Interviewer: The target is a DUF6457 domain-containing protein, with this sequence: MSQKHEKSDRDIETAHQWLQTAAAELGVDPGLLRPVIKDLLDLTRDVAHGPSRPAAPLTAFLVGLASGGAIPGGTGQEEAVAVIRERIGRVSGLIRENYGTGAAAEK

The starting minibinder has this sequence: SEIRELVEMIEELIRRVENGELDAEDGEEYIAGIKLMILEFDREVAAAAKAGEGVEEDKELLKIAKAKLKEHKALVKPLQ

Predicted structure:
Amino acid sequence: MSQKHEKSDRDIETAHQWLQTAAAELGVDPGLLRPVIKDLLDLTRDVAHGPSRPAAPLTAFLVGLASGGAIPGGTGQEEAVAVIRERIGRVSGLIRENYGTGAAAEK
Amino acid sequence: SEIRELVEMIEELIRRVENGELDAEDGEEYIAGIKLMILEFDREVAAAAKAGEGVEEDKELLKIAKAKLKEHKALVKPLQ
């Protein structure tokens, strides 16, 4: 029990450090992640329960690609987050139109 | 504040698990995301305290978030 919790905590610490490292390599502000983590988790769940789970990581990538093209240089963090959320909202809306919400799809 | 929003997020997830709206994979993914946010908030609050800033409300909210996460994890565990 305690070893399992310690291993899980180390996995989270490793994930956090990896994301910092990857963001630095790509020249991306890792501070953008925290305000959109819930939105991305909700999106990946919606994809998994609507179209299919294998599409979730690729959908998240498409959102990132589309968002990057719509964020002008010098854009503040709040504006960048708004662009990302707008793109997620459009994809979530498409899922609702074609597959229903997670709750509706389960009926 | 951001930490209060995190508490509200976890409370929503507890309700969704209680209503049967999350499967085990959903639950584990949200738990991982919450742990990442808590790790960052813990570090930010510690740095603010070291810099002499008032952090009492943030510390209390983080304590609440951690307790709520423990409750959420206990609800997700039987789904696995």

Designer: All structures and binding outcomes here are computed predictions, with no experiment behind them.

Interviewer: True or false: G33V in the binder would boost its predicted affinity.

Designer: False; predicted affinity drops sharply. G33, in the second helix, just grazes target I37 and L41, and with valine the binder has no reliable placement. There is probably too little room for a branched side chain.

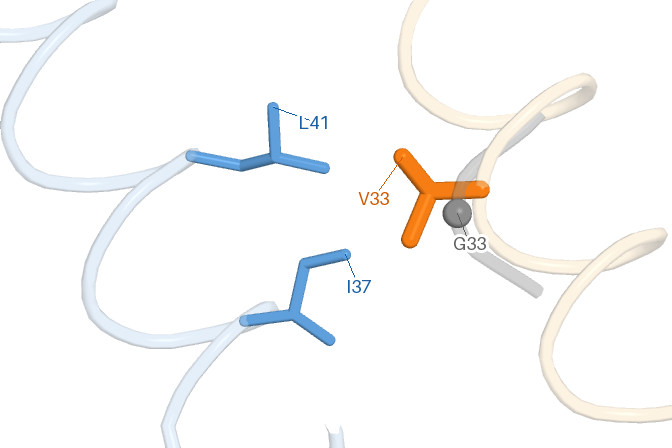
Binder G33V near target I37 and L41, with the old residue gray, the new one orange and target residues blue. These views use one predicted model apiece and draw its polar contacts as dashes; the text goes by what most predictions agree on, which may be fewer bonds.

Interviewer: Weaker or stronger: the starting binder with E2Y?

Designer: Much weaker, by prediction. E2, in the first helix, forms a salt bridge with target R34. Tyrosine lacks the charge for that, and the binding arrangement becomes uncertain.

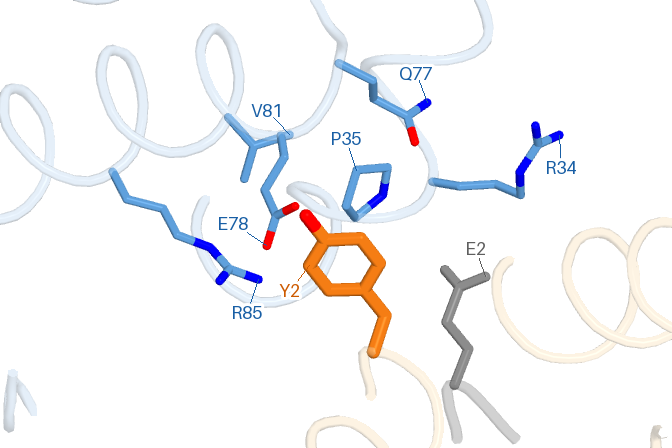
Binder E2Y with target R34, P35, Q77, E78, V81 and R85.

Interviewer: Does E29W strengthen the binder's hold?

Designer: No, modelled binding gets far weaker. This second-helix position trades a salt bridge with target R53 for packing against L41, T44 and R45 and a hydrogen bond to L41's backbone. Binder D23 and D26 also lose their bridges to R53, and binder E21 its backbone hydrogen bond to R45, so the bulky ring seems to disturb a whole polar network.

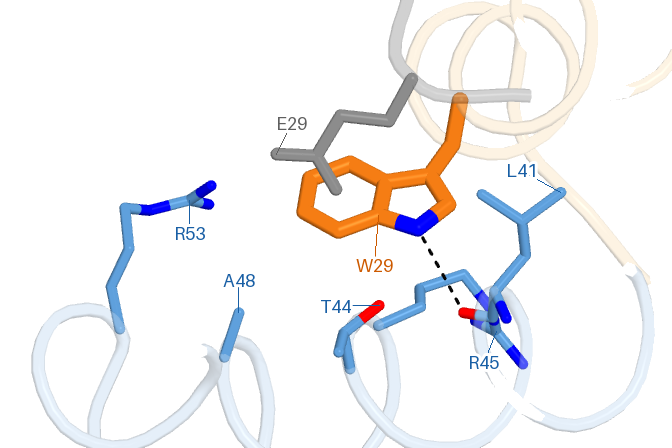
Binder E29W with target L41, T44, R45, A48 and R53.

Interviewer: True or false: Y30R, L36W and R43N together would raise affinity.

Designer: False; computed affinity falls steeply. Along the binder's second helix, Y30 lies against target L41 and R45 and hydrogen-bonds to target D42, L36 covers target I12 and H16, and R43 hydrogen-bonds to that histidine. The new design has no dependable fit, and no single substitution can be blamed.

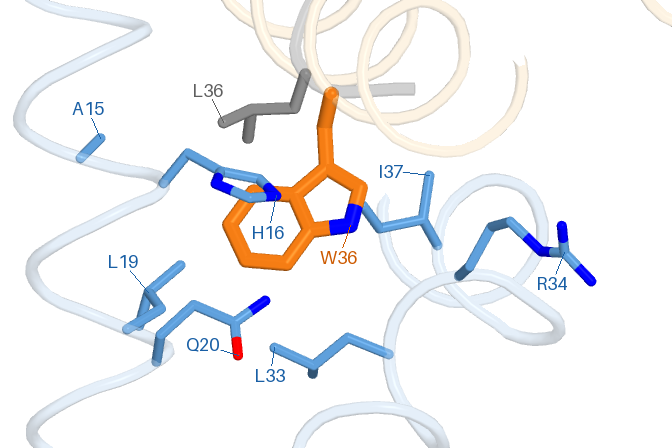
Binder L36W with target residues including A15, H16, L19 and I37.

Interviewer: Weaker or stronger with Y30L alone?

Designer: Far weaker in the prediction, with no convincing complex. Leucine is hydrophobic, but it lacks both the hydroxyl for target D42 and the flat ring for target L41 and R45. Either loss could matter.

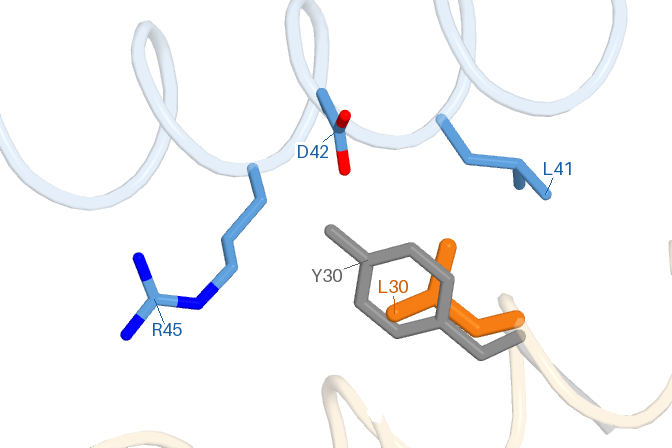
Binder Y30L, overlaid on the earlier design's pose, with target L41, D42 and R45.

Interviewer: Does combining M9I, D26K and E40Y tighten binding?

Designer: No, predicted binding is much weaker, and the placement is unclear. Originally, first-helix M9 rests on target K38, while in the second helix D26 engages target R45, H49 and R53, and E40 engages target H16 and R34. Removing two acids that face arginines is a plausible cause, though the substitutions aren't separated.

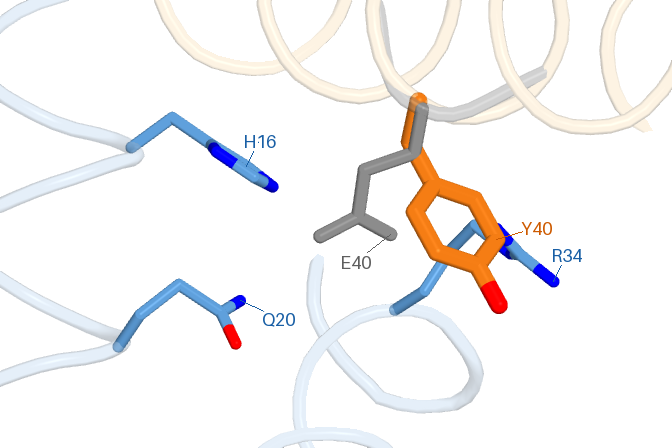
Binder E40Y, overlaid on the earlier design's pose, with target H16, Q20 and R34.

Interviewer: True or false: E2D would improve affinity.

Designer: False; expected affinity goes down. Aspartate keeps the charge but only brushes target R34, apparently too short for the salt bridge. Binder R16 also ends up near the similarly charged target K38.

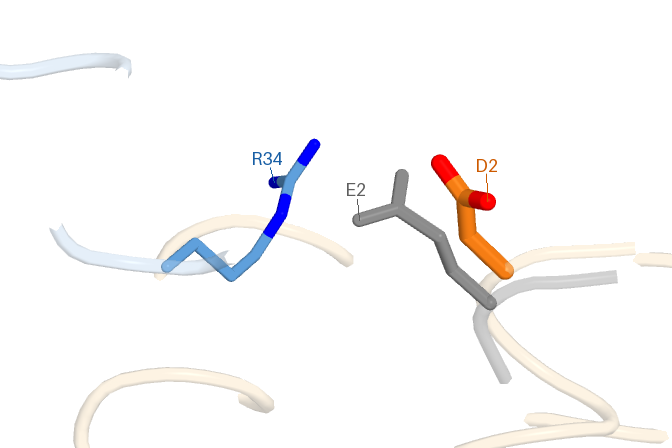
Binder E2D with target R34.

Interviewer: Weaker or stronger: the binder with F41Q?

Designer: Much weaker, as modelled. The F41 ring, in the second helix, leans on target R34, and with glutamine no clear binding mode emerges. That arginine may need a broad packing surface as well as acidic partners.

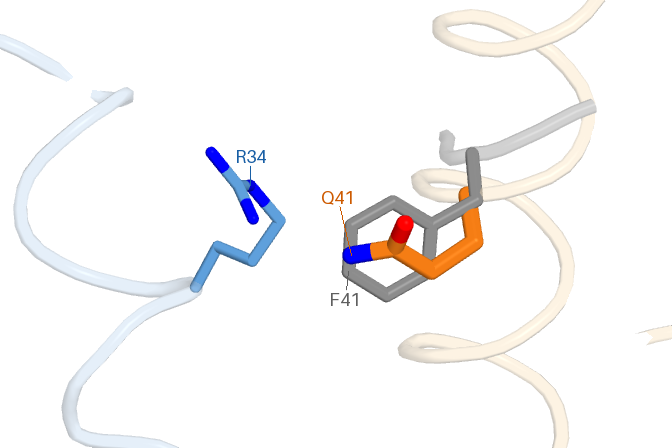
Binder F41Q with target R34.

Interviewer: Does E40D strengthen the hold on the target?

Designer: Yes, it strengthens predicted binding, and this becomes the best design so far. Aspartate keeps the hydrogen bond to target H16 and the salt bridge and packing with target R34, giving up only the packing against H16. A shorter side chain may be easier to hold still, but the contacts alone don't explain the gain.

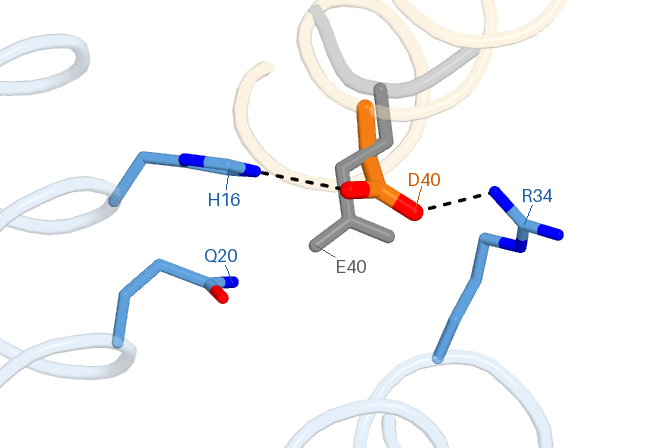
Binder E40D with target H16, Q20 and R34.

Interviewer: True or false: adding D26Q, K35L and D40N to that design would boost affinity.

Designer: False; predicted affinity plunges, and the binder cannot be placed with confidence. Neutral amides cannot make D26's salt bridges to target R45 and R53, or D40's to target R34. Second-helix K35 touches target I12 and hydrogen-bonds to target S8, a bond leucine's side chain cannot form. Any of these could contribute.

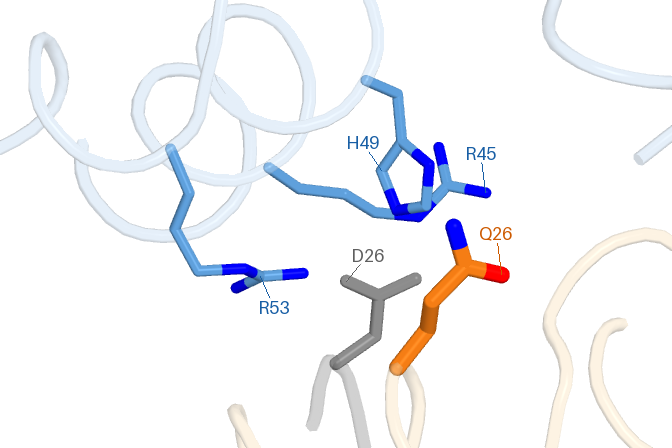
Binder D26Q, overlaid on the earlier design's pose, with target R45, H49 and R53.

Interviewer: Weaker or stronger: the E40D design with Y30K?

Designer: Far weaker by computation, again without a settled arrangement. Lysine could in principle pair with target D42, but it removes the ring from target L41 and R45 and brings positive charge toward that arginine.

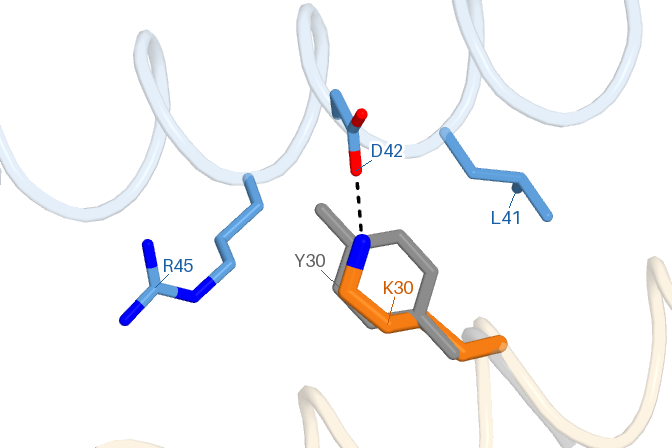
Binder Y30K with target L41, D42 and R45.

Interviewer: Does F41K improve the grip?

Designer: No, modelled binding gets weaker. Lysine still lies along target R34, but the two positive charges probably repel. Binder D23 also loses its salt bridge to target R53.

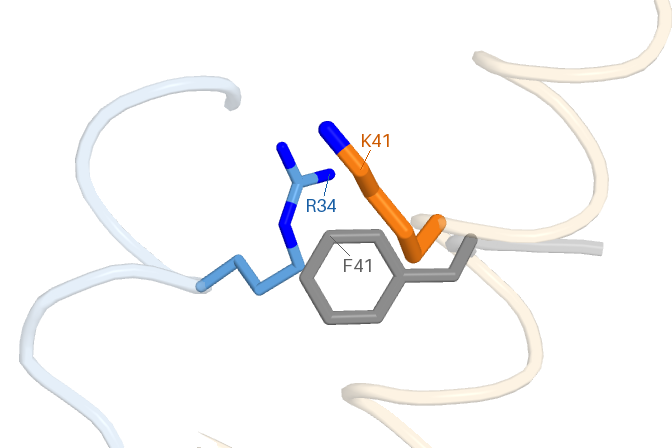
Binder F41K with target R34.

Interviewer: True or false: Y30E, L39R and R43A would increase affinity.

Designer: False; computed affinity is far lower, with no trustworthy fit. The design gives up the tyrosine ring, the second-helix leucine against target E13 and H16, and the arginine that bonds to H16. Their effects are entangled, though the result agrees with the other Y30 replacements.

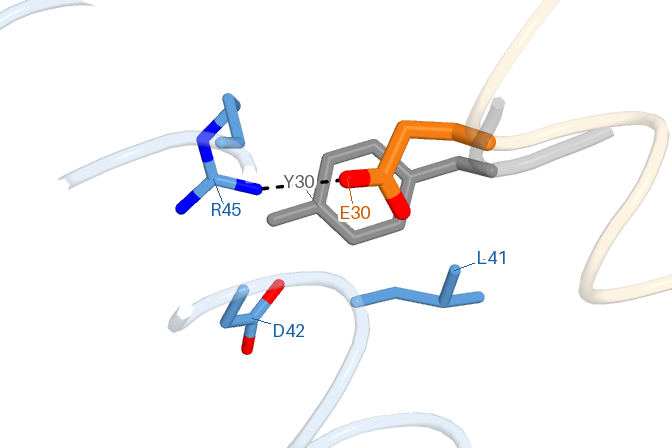
Binder Y30E with target L41, D42 and R45.

Interviewer: Weaker or stronger with E29Q, G33A and M37I?

Designer: Weaker, the prediction says. Binder A33 now packs against target I37, and the new isoleucine keeps methionine's contacts with target R34 and I37. However, binder positions 23, 25 and 29 each lose an interaction with target R53, and binder D26 stops packing against target H49. Those losses may outweigh the gains, which include a hydrogen bond from binder Y30 to target D42's backbone.

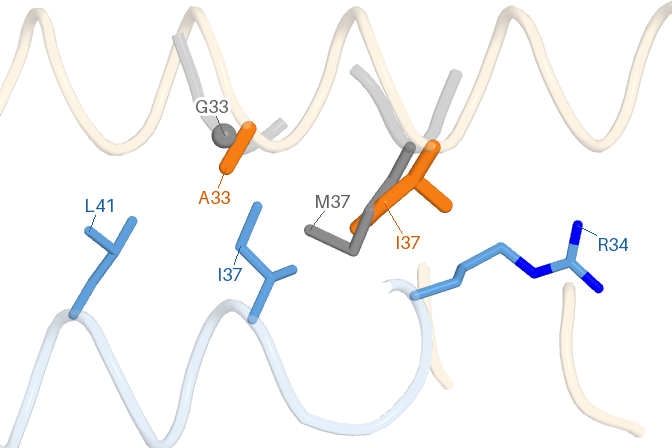
Binder M37I and G33A with target R34, I37 and L41.

Interviewer: Does R16E strengthen binding?

Designer: Yes, predicted binding strengthens, and R16E joins E40D in the best design so far. In the first helix, R16 bridges to target D42 but sits near the positive target K38. Glutamate bridges to target R45 instead, which appears to suit this largely basic patch better.

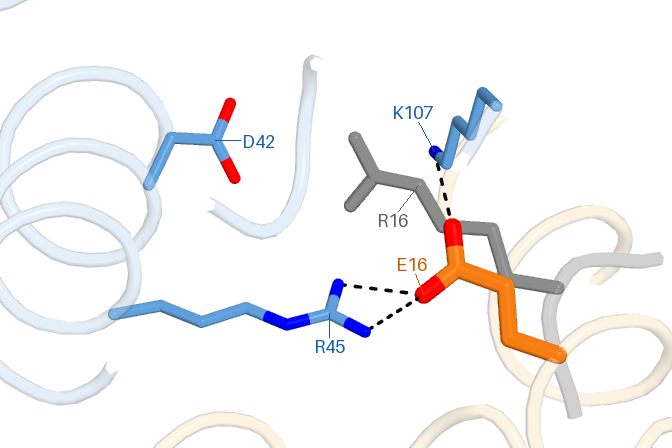
Binder R16E with target D42, R45 and K107.

Interviewer: True or false: E2K on top of those two would boost affinity.

Designer: False; expected affinity goes down. The salt bridge to target R34 disappears and lysine finds no lasting partner. Binder R43 gains packing against target H16, apparently too little to compensate.

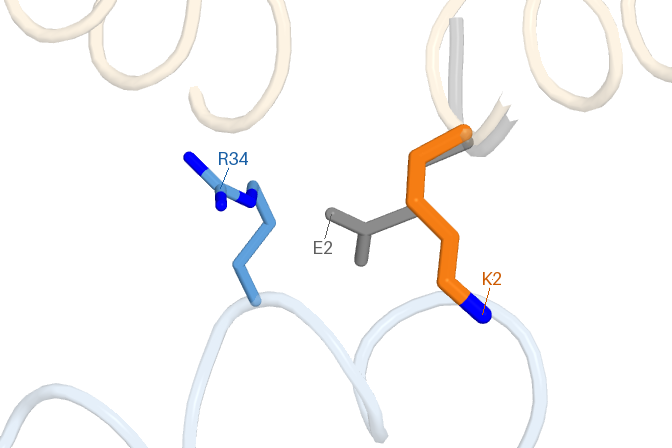
Binder E2K with target R34.

Interviewer: Weaker or stronger: the best design so far with just E29Q?

Designer: Neither; predicted binding stays about level, and E29 is retained. Glutamine loses the salt bridge to target R53 and only skims it and target L41 and T44. That bridge seems dispensable here, perhaps because binder D23, E25 and D26 still pair with the same arginine.

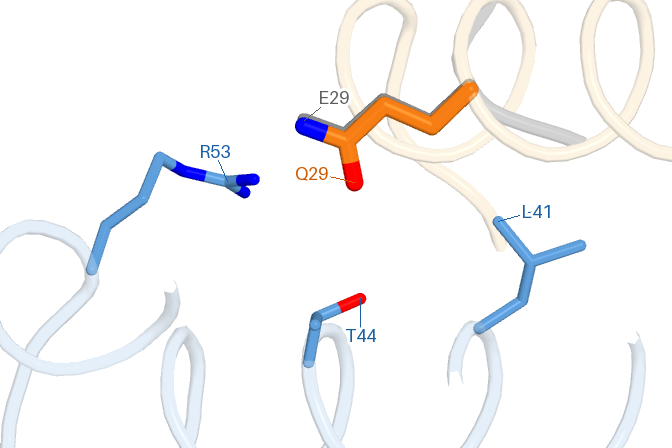
Binder E29Q with target L41, T44 and R53.

Interviewer: Do R43H, K73E and K77A together strengthen the hold?

Designer: Yes, modelled binding strengthens, and all three are kept. Histidine makes only glancing contact with target H16, where arginine had a hydrogen bond, and third-helix positions 73 and 77 have no consistent target contact before or after. The contacts don't explain the gain. A more negative binder may suit this basic site, but no one substitution can take the credit.

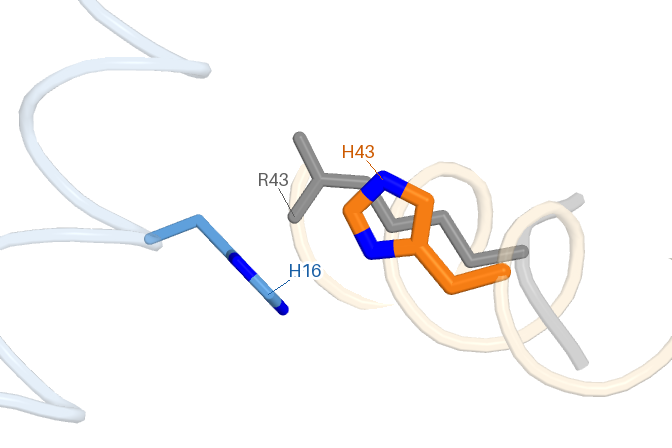
Binder R43H with target H16.

Interviewer: Which design is best overall?

Designer: The one carrying R16E, E40D, R43H, K73E and K77A. It is predicted to bind far better than the start, with a confidently modelled interface. Its sequence is: SEIRELVEMIEELIREVENGELDAEDGEEYIAGIKLMILDFDHEVAAAAKAGEGVEEDKELLKIAKAKLKEHEALVAPLQ

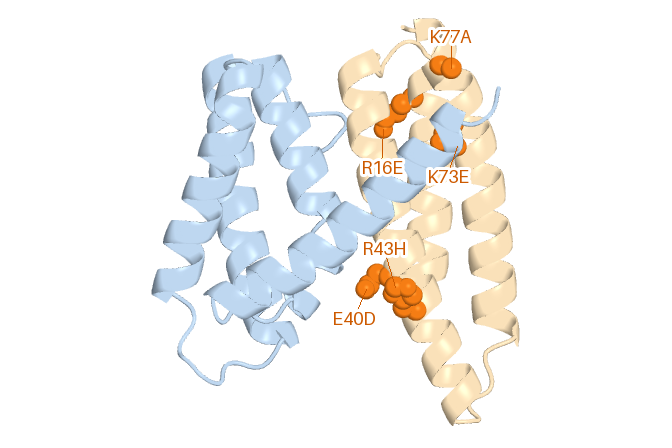
The final complex, with the target pale blue, the binder pale orange and side chains that differ from the start as orange spheres.

Interviewer: What does this target want from a binder?

Designer: The predictions favor acids facing its arginines. Binder E2, D40 and E44 pair with target R34, binder E16 and D26 with target R45, and binder D23, E25, D26 and the more expendable E29 with target R53. Length matters as well as charge, with glutamate preferred at position 2 and aspartate at 40.

They also favor aromatic rings at two binder positions: Y30 against target L41 and R45, with its hydrogen bond to target D42, and F41 against target R34. Binder L36 and L39 supply hydrophobic contact around target I12 and H16, and binder M37 around target R34 and I37, though none of these is varied alone.

They disfavor valine at binder position 33, tryptophan at 29, replacing either ring, and putting positive charge beside target R34.